# Designing a minibinder for a DUF3006 protein

The target is a DUF3006 domain-containing protein from Bacillales.

Target sequence: MNSNKYTLDRYEENVGVLLLKGDESQELLVDRDKLAGAKEGDILLVETDGSNEVLKVTVLEEETKVTKEKIEGLLEMLKNKKL

Starting binder sequence: EDFEHIFDRAVYTLLAALLPGQSEEVLDVLAQRLRDNLREAGFSEGEQDFALREWAEIKRDLEEILAAQ

Predicted structure:
């Protein structure tokens, strides 16, 4: 069993497009049914088997919150720089 | 999808990638993804060019902010 962290980037019909944390050029497509209502921007722990079949997806609530706070801080710094 | 949503998502991804540090090769792929997403949504080459310029300026500003820390 392997696990990796992804950010849910977007939904395309019945598929969620997840971006690998640390290398966001790497996309993983996951059936919407396995995402249990996760929202864009959520950080997901994705567990796969030896064939890279997605076994379980868990929303990492605290890590999602911390990351959003860091990004919001950077956005504030950008706003101040552009003034 | 509208222009603002596509652009905001691209900026969010840029922020997430730059926080831990990221190679220019990955950042180049992210820039191309922004252009491709805008083109697929029907936006003009002029709108694509504008978005890429704004995205690149944000990238430069973020790199300066992070380097100062």
């Amino acid at each position: 069993m392997n696990s990796n962290k992804y950010t849910l980037d977007r939904y395309e019909e019945n598929v969620g497009v997840l971006l690998l944390k640390g290398d966001e050029s790497q996309e993983l497509l996951v059936d919407r049914d396995k995402l249990a209502g996760a929202k864009e921007g959520d950080i997901l722990l994705v567990e796969t088997d030896g064939s890279n079949e997605v076994l379980k997806v868990t929303v990492l609530e605290e890590e999602t919150k911390v990351t959003k706070e860091k990004i919001e801080g950077l956005l504030e710094m950008l706003k101040n720089k552009k003034l | 999808e509208d222009f603002e949503h596509i652009f905001d998502r691209a900026v969010y991804t840029l922020l997430a990638a730059l926080l831990p540090g990221q190679s220019e090769e990955v950042l180049d792929v992210l820039a191309q993804r922004l252009r491709d997403n805008l083109r697929e949504a029907g936006f003009s080459e002029g709108e694509q060019d504008f978005a890429l310029r704004e995205w690149a300026e944000i990238k430069r500003d973020l790199e300066e902010i992070l380097a100062a820390q």

Nothing here is measured in the laboratory: all structures and effects on binding are computed predictions.

## Binder helices 1 and 3

Binder T13, in helix 1, rests against target E24. Does T13R raise binding?

Result: It doesn't; predicted binding is flat, and the starting design remains the parent. R13 meets target L19 and forms a salt bridge with D9, but repulsion from target R10 may cancel the benefit.

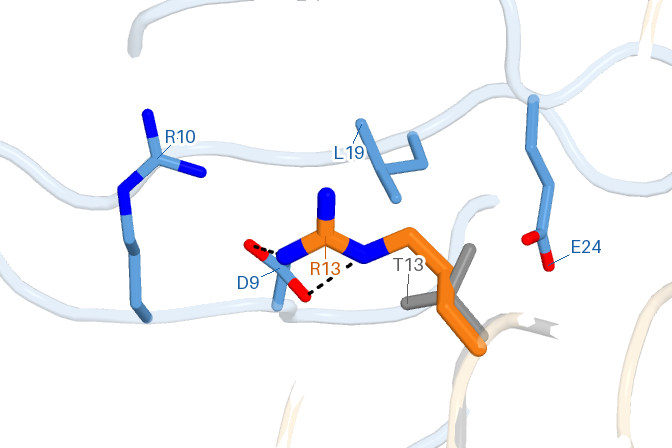
T13R near target D9, R10, L19 and E24, with the old side chain gray, the new one orange and target residues blue. Dashes in these pictures mark polar contacts in a single prediction; the text goes by what most predictions agree on, which may be fewer bonds.

Binder A17 grazes target E24, while I65, in helix 3, packs against target M77, L78 and K81. Is A17H with I65M cause for worry or hope?

Result: Worry; binding is predicted to worsen greatly. The variant cannot be placed reliably on the target. Either longer side chain might crowd the interface, but their effects cannot be separated.

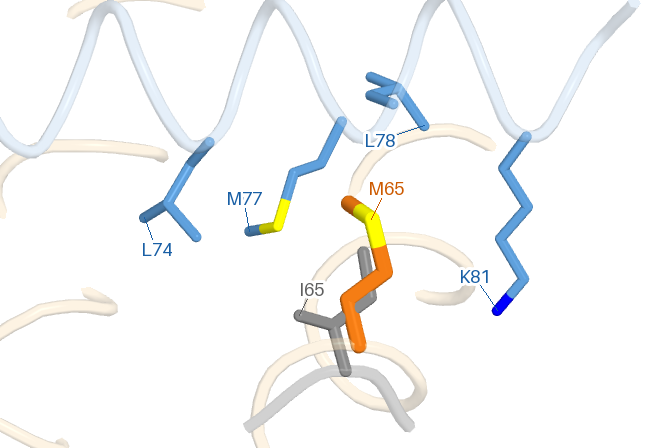
I65M beside target L74, M77, L78 and K81.

Binder R9 forms a salt bridge with target D9 and touches R10; binder Y12 lies against target G41 and I71. Gain, loss or no change from R9Y with Y12L?

Result: A large predicted loss, with no dependable model of the complex. Removing the salt bridge is a plausible cause, though Y12L may contribute.

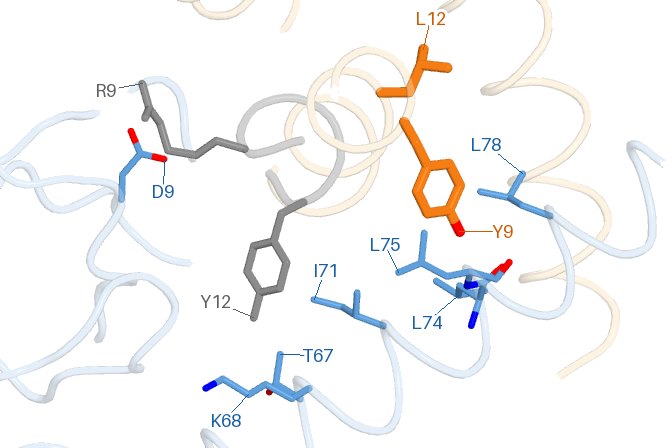
R9Y and Y12L overlaid on the parent's pose, near target D9, I71 and L75.

In helix 3, binder I58 and L66 just brush target L78 and L74, respectively. After I58L and L66I, how well does the binder bind?

Result: Probably about as well as before, by prediction, and the parent stays. Binder L58 and D61 now pack against target L78, while I66 still only skims target L74. These hydrophobic swaps seem tolerated.

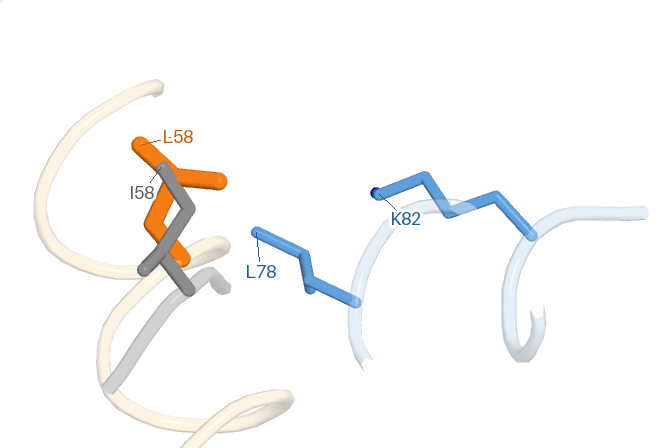
I58L beside target L78 and K82.

Y12M replaces the binder ring that contacts target G41 and I71 with a flexible, nonpolar chain. Does it raise binding?

Result: It doesn't; it lowers predicted binding. The binder's placement is uncertain, so there are no reliable contacts to explain why.

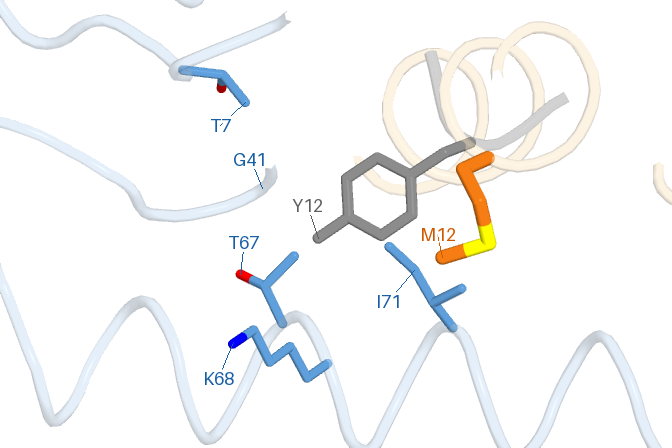
Y12M near target G41, K68 and I71.

## Polar positions on helices 1 and 2

Binder R33, in helix 2, forms a salt bridge with target E27 and hydrogen-bonds to the backbone of E24 and S25. Should R33T worry or encourage a designer?

Result: It should worry one, as binding is predicted to fall sharply. No clear binding arrangement emerges. Threonine is uncharged and probably too short to reach arginine's partners.

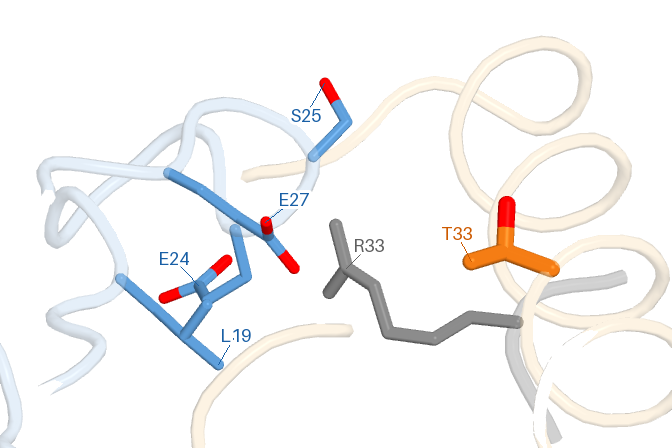
R33T overlaid on the parent's pose, near target E24, S25 and E27.

R9D reverses the charge of the binder residue lying against target D9 and R10. Gain, loss or no change?

Result: A predicted loss, with the complex poorly defined. An acid facing target D9 probably turns attraction into repulsion.

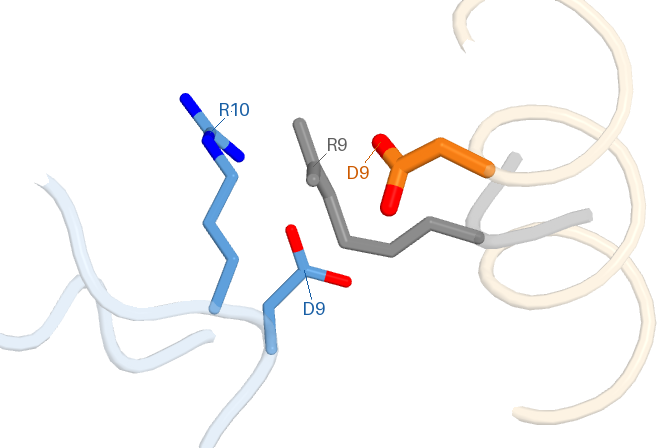
Binder R9D beside target D9 and R10.

Binder R9 pairs with target D9, and binder A17 lightly touches target E24. After R9Y and A17N, how well does the binder bind?

Result: Probably far less well, according to the model, which finds no trustworthy placement. Every variant lacking R9 fares worse, suggesting that its charge matters, although A17N may share the blame here.

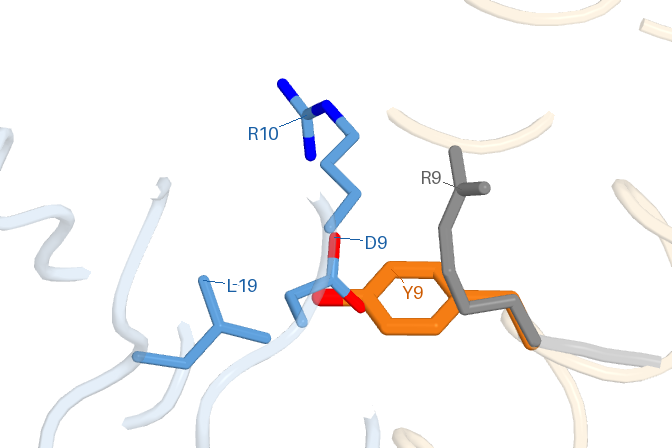
R9Y overlaid on the parent's pose, near target D9, R10 and L19.

Binder E40, in helix 2, has no consistent partner on the target. Does E40K raise binding?

Result: It does in the prediction, and this variant becomes the parent. K40 also lacks a lasting contact, so contacts do not explain the gain. A more positive binder may suit this acid-rich target.

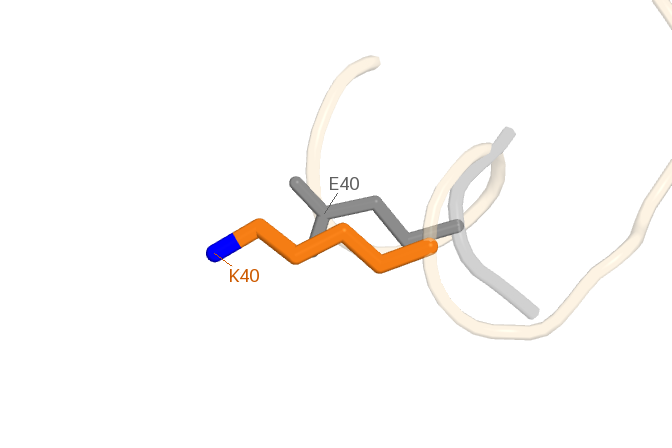
Binder E40K, with no target residue close enough to draw.

Binder H5, early in helix 1, hydrogen-bonds to the target's own E40. Is H5R grounds for concern or optimism?

Result: Concern; predicted binding drops steeply. R5 hardly reaches target E40, and the hydrogen bond is gone. Histidine's geometry apparently matters more here than added positive charge.

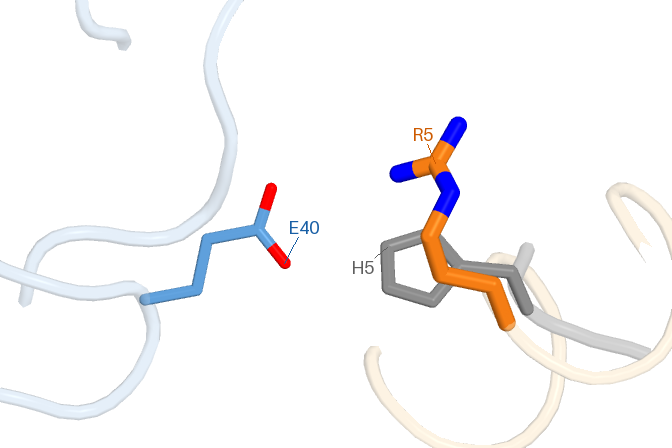
H5R beside target E40.

## The target's helix and acidic loop

Binder I65 sits against M77, L78 and K81 on the target's helix. Gain, loss or no change from I65V?

Result: A predicted loss. V65 keeps target M77 and K81 but loses L78, and binder D61 parts from target K81. Valine, one carbon smaller, probably underfills the site.

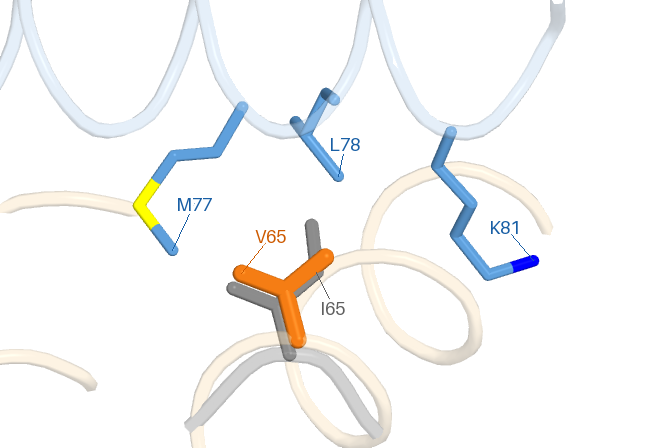
I65V beside target M77, L78 and K81.

Binder Y12 leans on target G41 and I71. After Y12K, how well does the binder bind?

Result: Probably better, by prediction, so Y12K joins E40K in the parent. K12 only grazes target I71, and contacts offer no explanation. Since neutral methionine fares worse here, lysine's charge may be what helps.

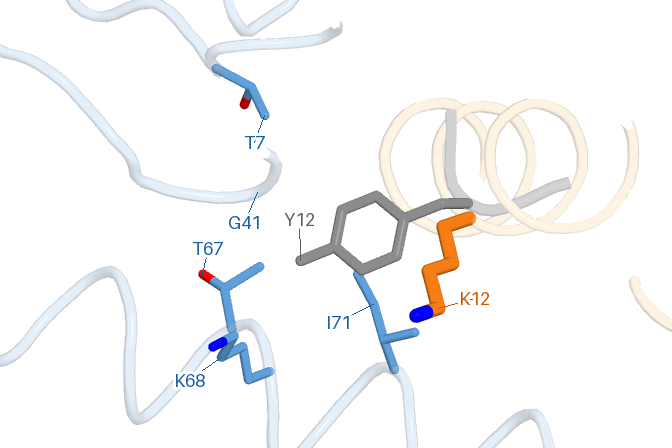
Y12K near target T7, G41 and I71.

Binder Q22, in the loop after helix 1, hydrogen-bonds to target E24 and the backbone of G22. Does Q22D raise binding?

Result: It doesn't; modelled binding weakens. D22 touches target G22 but makes neither hydrogen bond, and its negative charge is probably repelled by target E24.

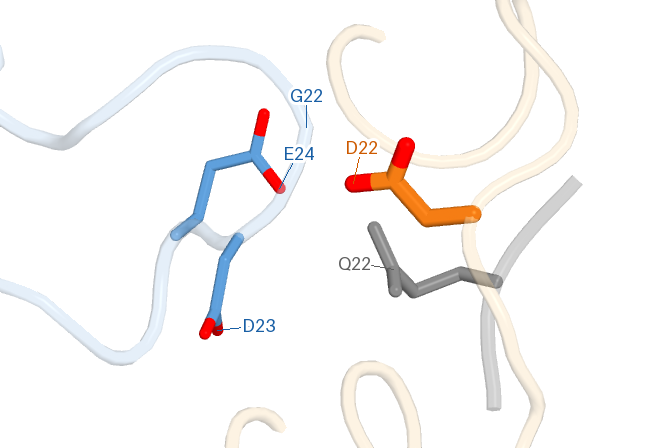
Q22D beside target G22, D23 and E24.

Binder A16, in helix 1, makes only glancing contact with target E24. Is A16V cause for worry or hope?

Result: Worry; much weaker binding is predicted. V16 gains packing against target T7 and E24, but binder H5 loses its hydrogen bond to target E40, and binder R9 its salt bridge to target D9. The extra bulk may nudge helix 1 out of position.

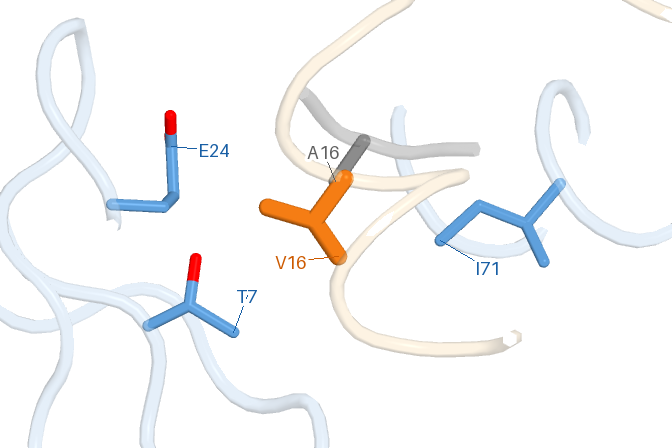
A16V near target T7, E24 and I71.

## Around target E24 and K81

In the current parent, binder T13 hydrogen-bonds to target D9 and touches E24, while binder P20, at the end of helix 1, has no regular partner. Gain, loss or no change from T13R with P20E?

Result: A large predicted gain, and both mutations enter the parent. R13 lies across target T7, D9 and L19 and forms a salt bridge with E24. E20, though near target E24, forms a salt bridge with target K21 and hydrogen-bonds to the backbone of G22.

The two charge pairs may secure the target's loop together. T13R alone is neutral in the starting design, but P20E is never tested alone, so the credit cannot be divided.

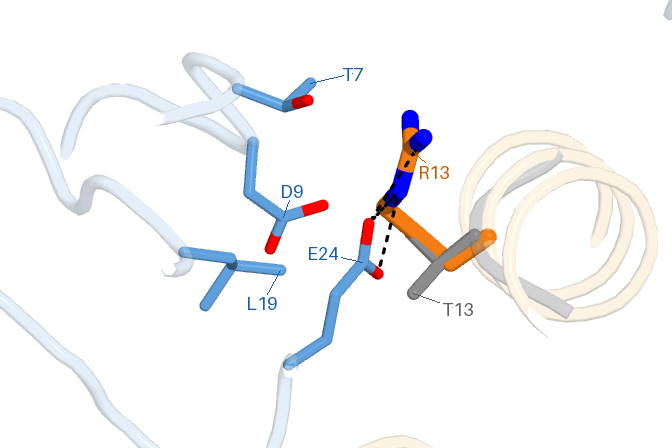
T13R among target T7, D9, L19 and E24.

Binder R13 now spans target T7, D9, L19 and E24. After R13K, how well does the binder bind?

Result: Probably far less well, the model predicts. K13 keeps only target D9, forming a salt bridge there while sitting near the like-charged target R10. Arginine's longer reach and broad, flat tip seem to supply what charge alone cannot.

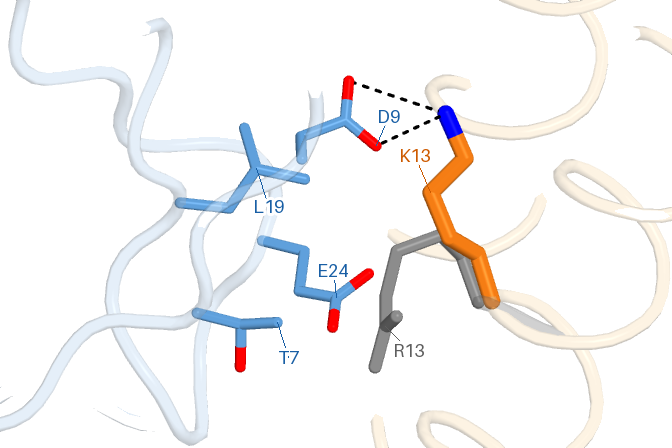
R13K among target T7, D9, L19 and E24.

Binder D61, in helix 3, contacts target L78 and K81. Does D61E raise binding?

Result: It doesn't; computed binding is about level, and the parent keeps D61. E61 retains target L78 but leaves K81, suggesting that this particular contact contributes little.

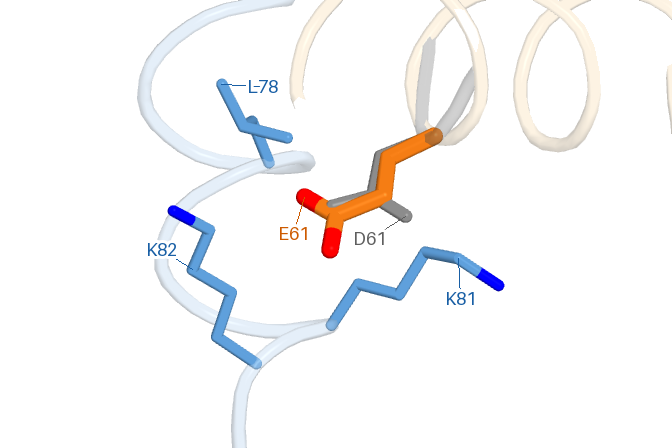
D61E beside target L78, K81 and K82.

## The whole interface

The best design carries Y12K, T13R, P20E and E40K, and is predicted to bind far better than the starting binder.

Final binder sequence: EDFEHIFDRAVKRLLAALLEGQSEEVLDVLAQRLRDNLRKAGFSEGEQDFALREWAEIKRDLEEILAAQ

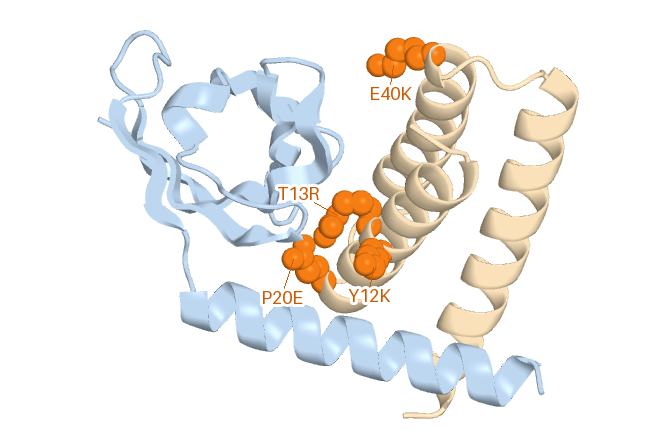
The final complex, with the target pale blue, the binder pale orange and the side chains that differ from the start as orange spheres.

The predictions favor well-placed positive side chains facing the target's acids. In the final model, binder R13 pairs with target E24, R33 with target E27, R9 with target E40 while still touching target D9, and K40 with target E12. Lysine is also preferred at binder position 12. Binder H5 and Q22 supply hydrogen bonds, and E20, alongside R13, offers an acid to target K21.

Along the target's helix, the favored design is hydrophobic: binder L15 and L19 cover target I71, L74 and L75, while I58, L62 and I65 gather around target L78. Conservative swaps at binder positions 58, 61 and 66 appear tolerated.

The predictions argue against enlarging binder A16 to valine, shrinking I65, putting an acid at 9 or 22, or shortening R33. Positive charge also needs the appropriate shape, as lysine is a poor substitute for R13 and arginine a poor substitute for H5.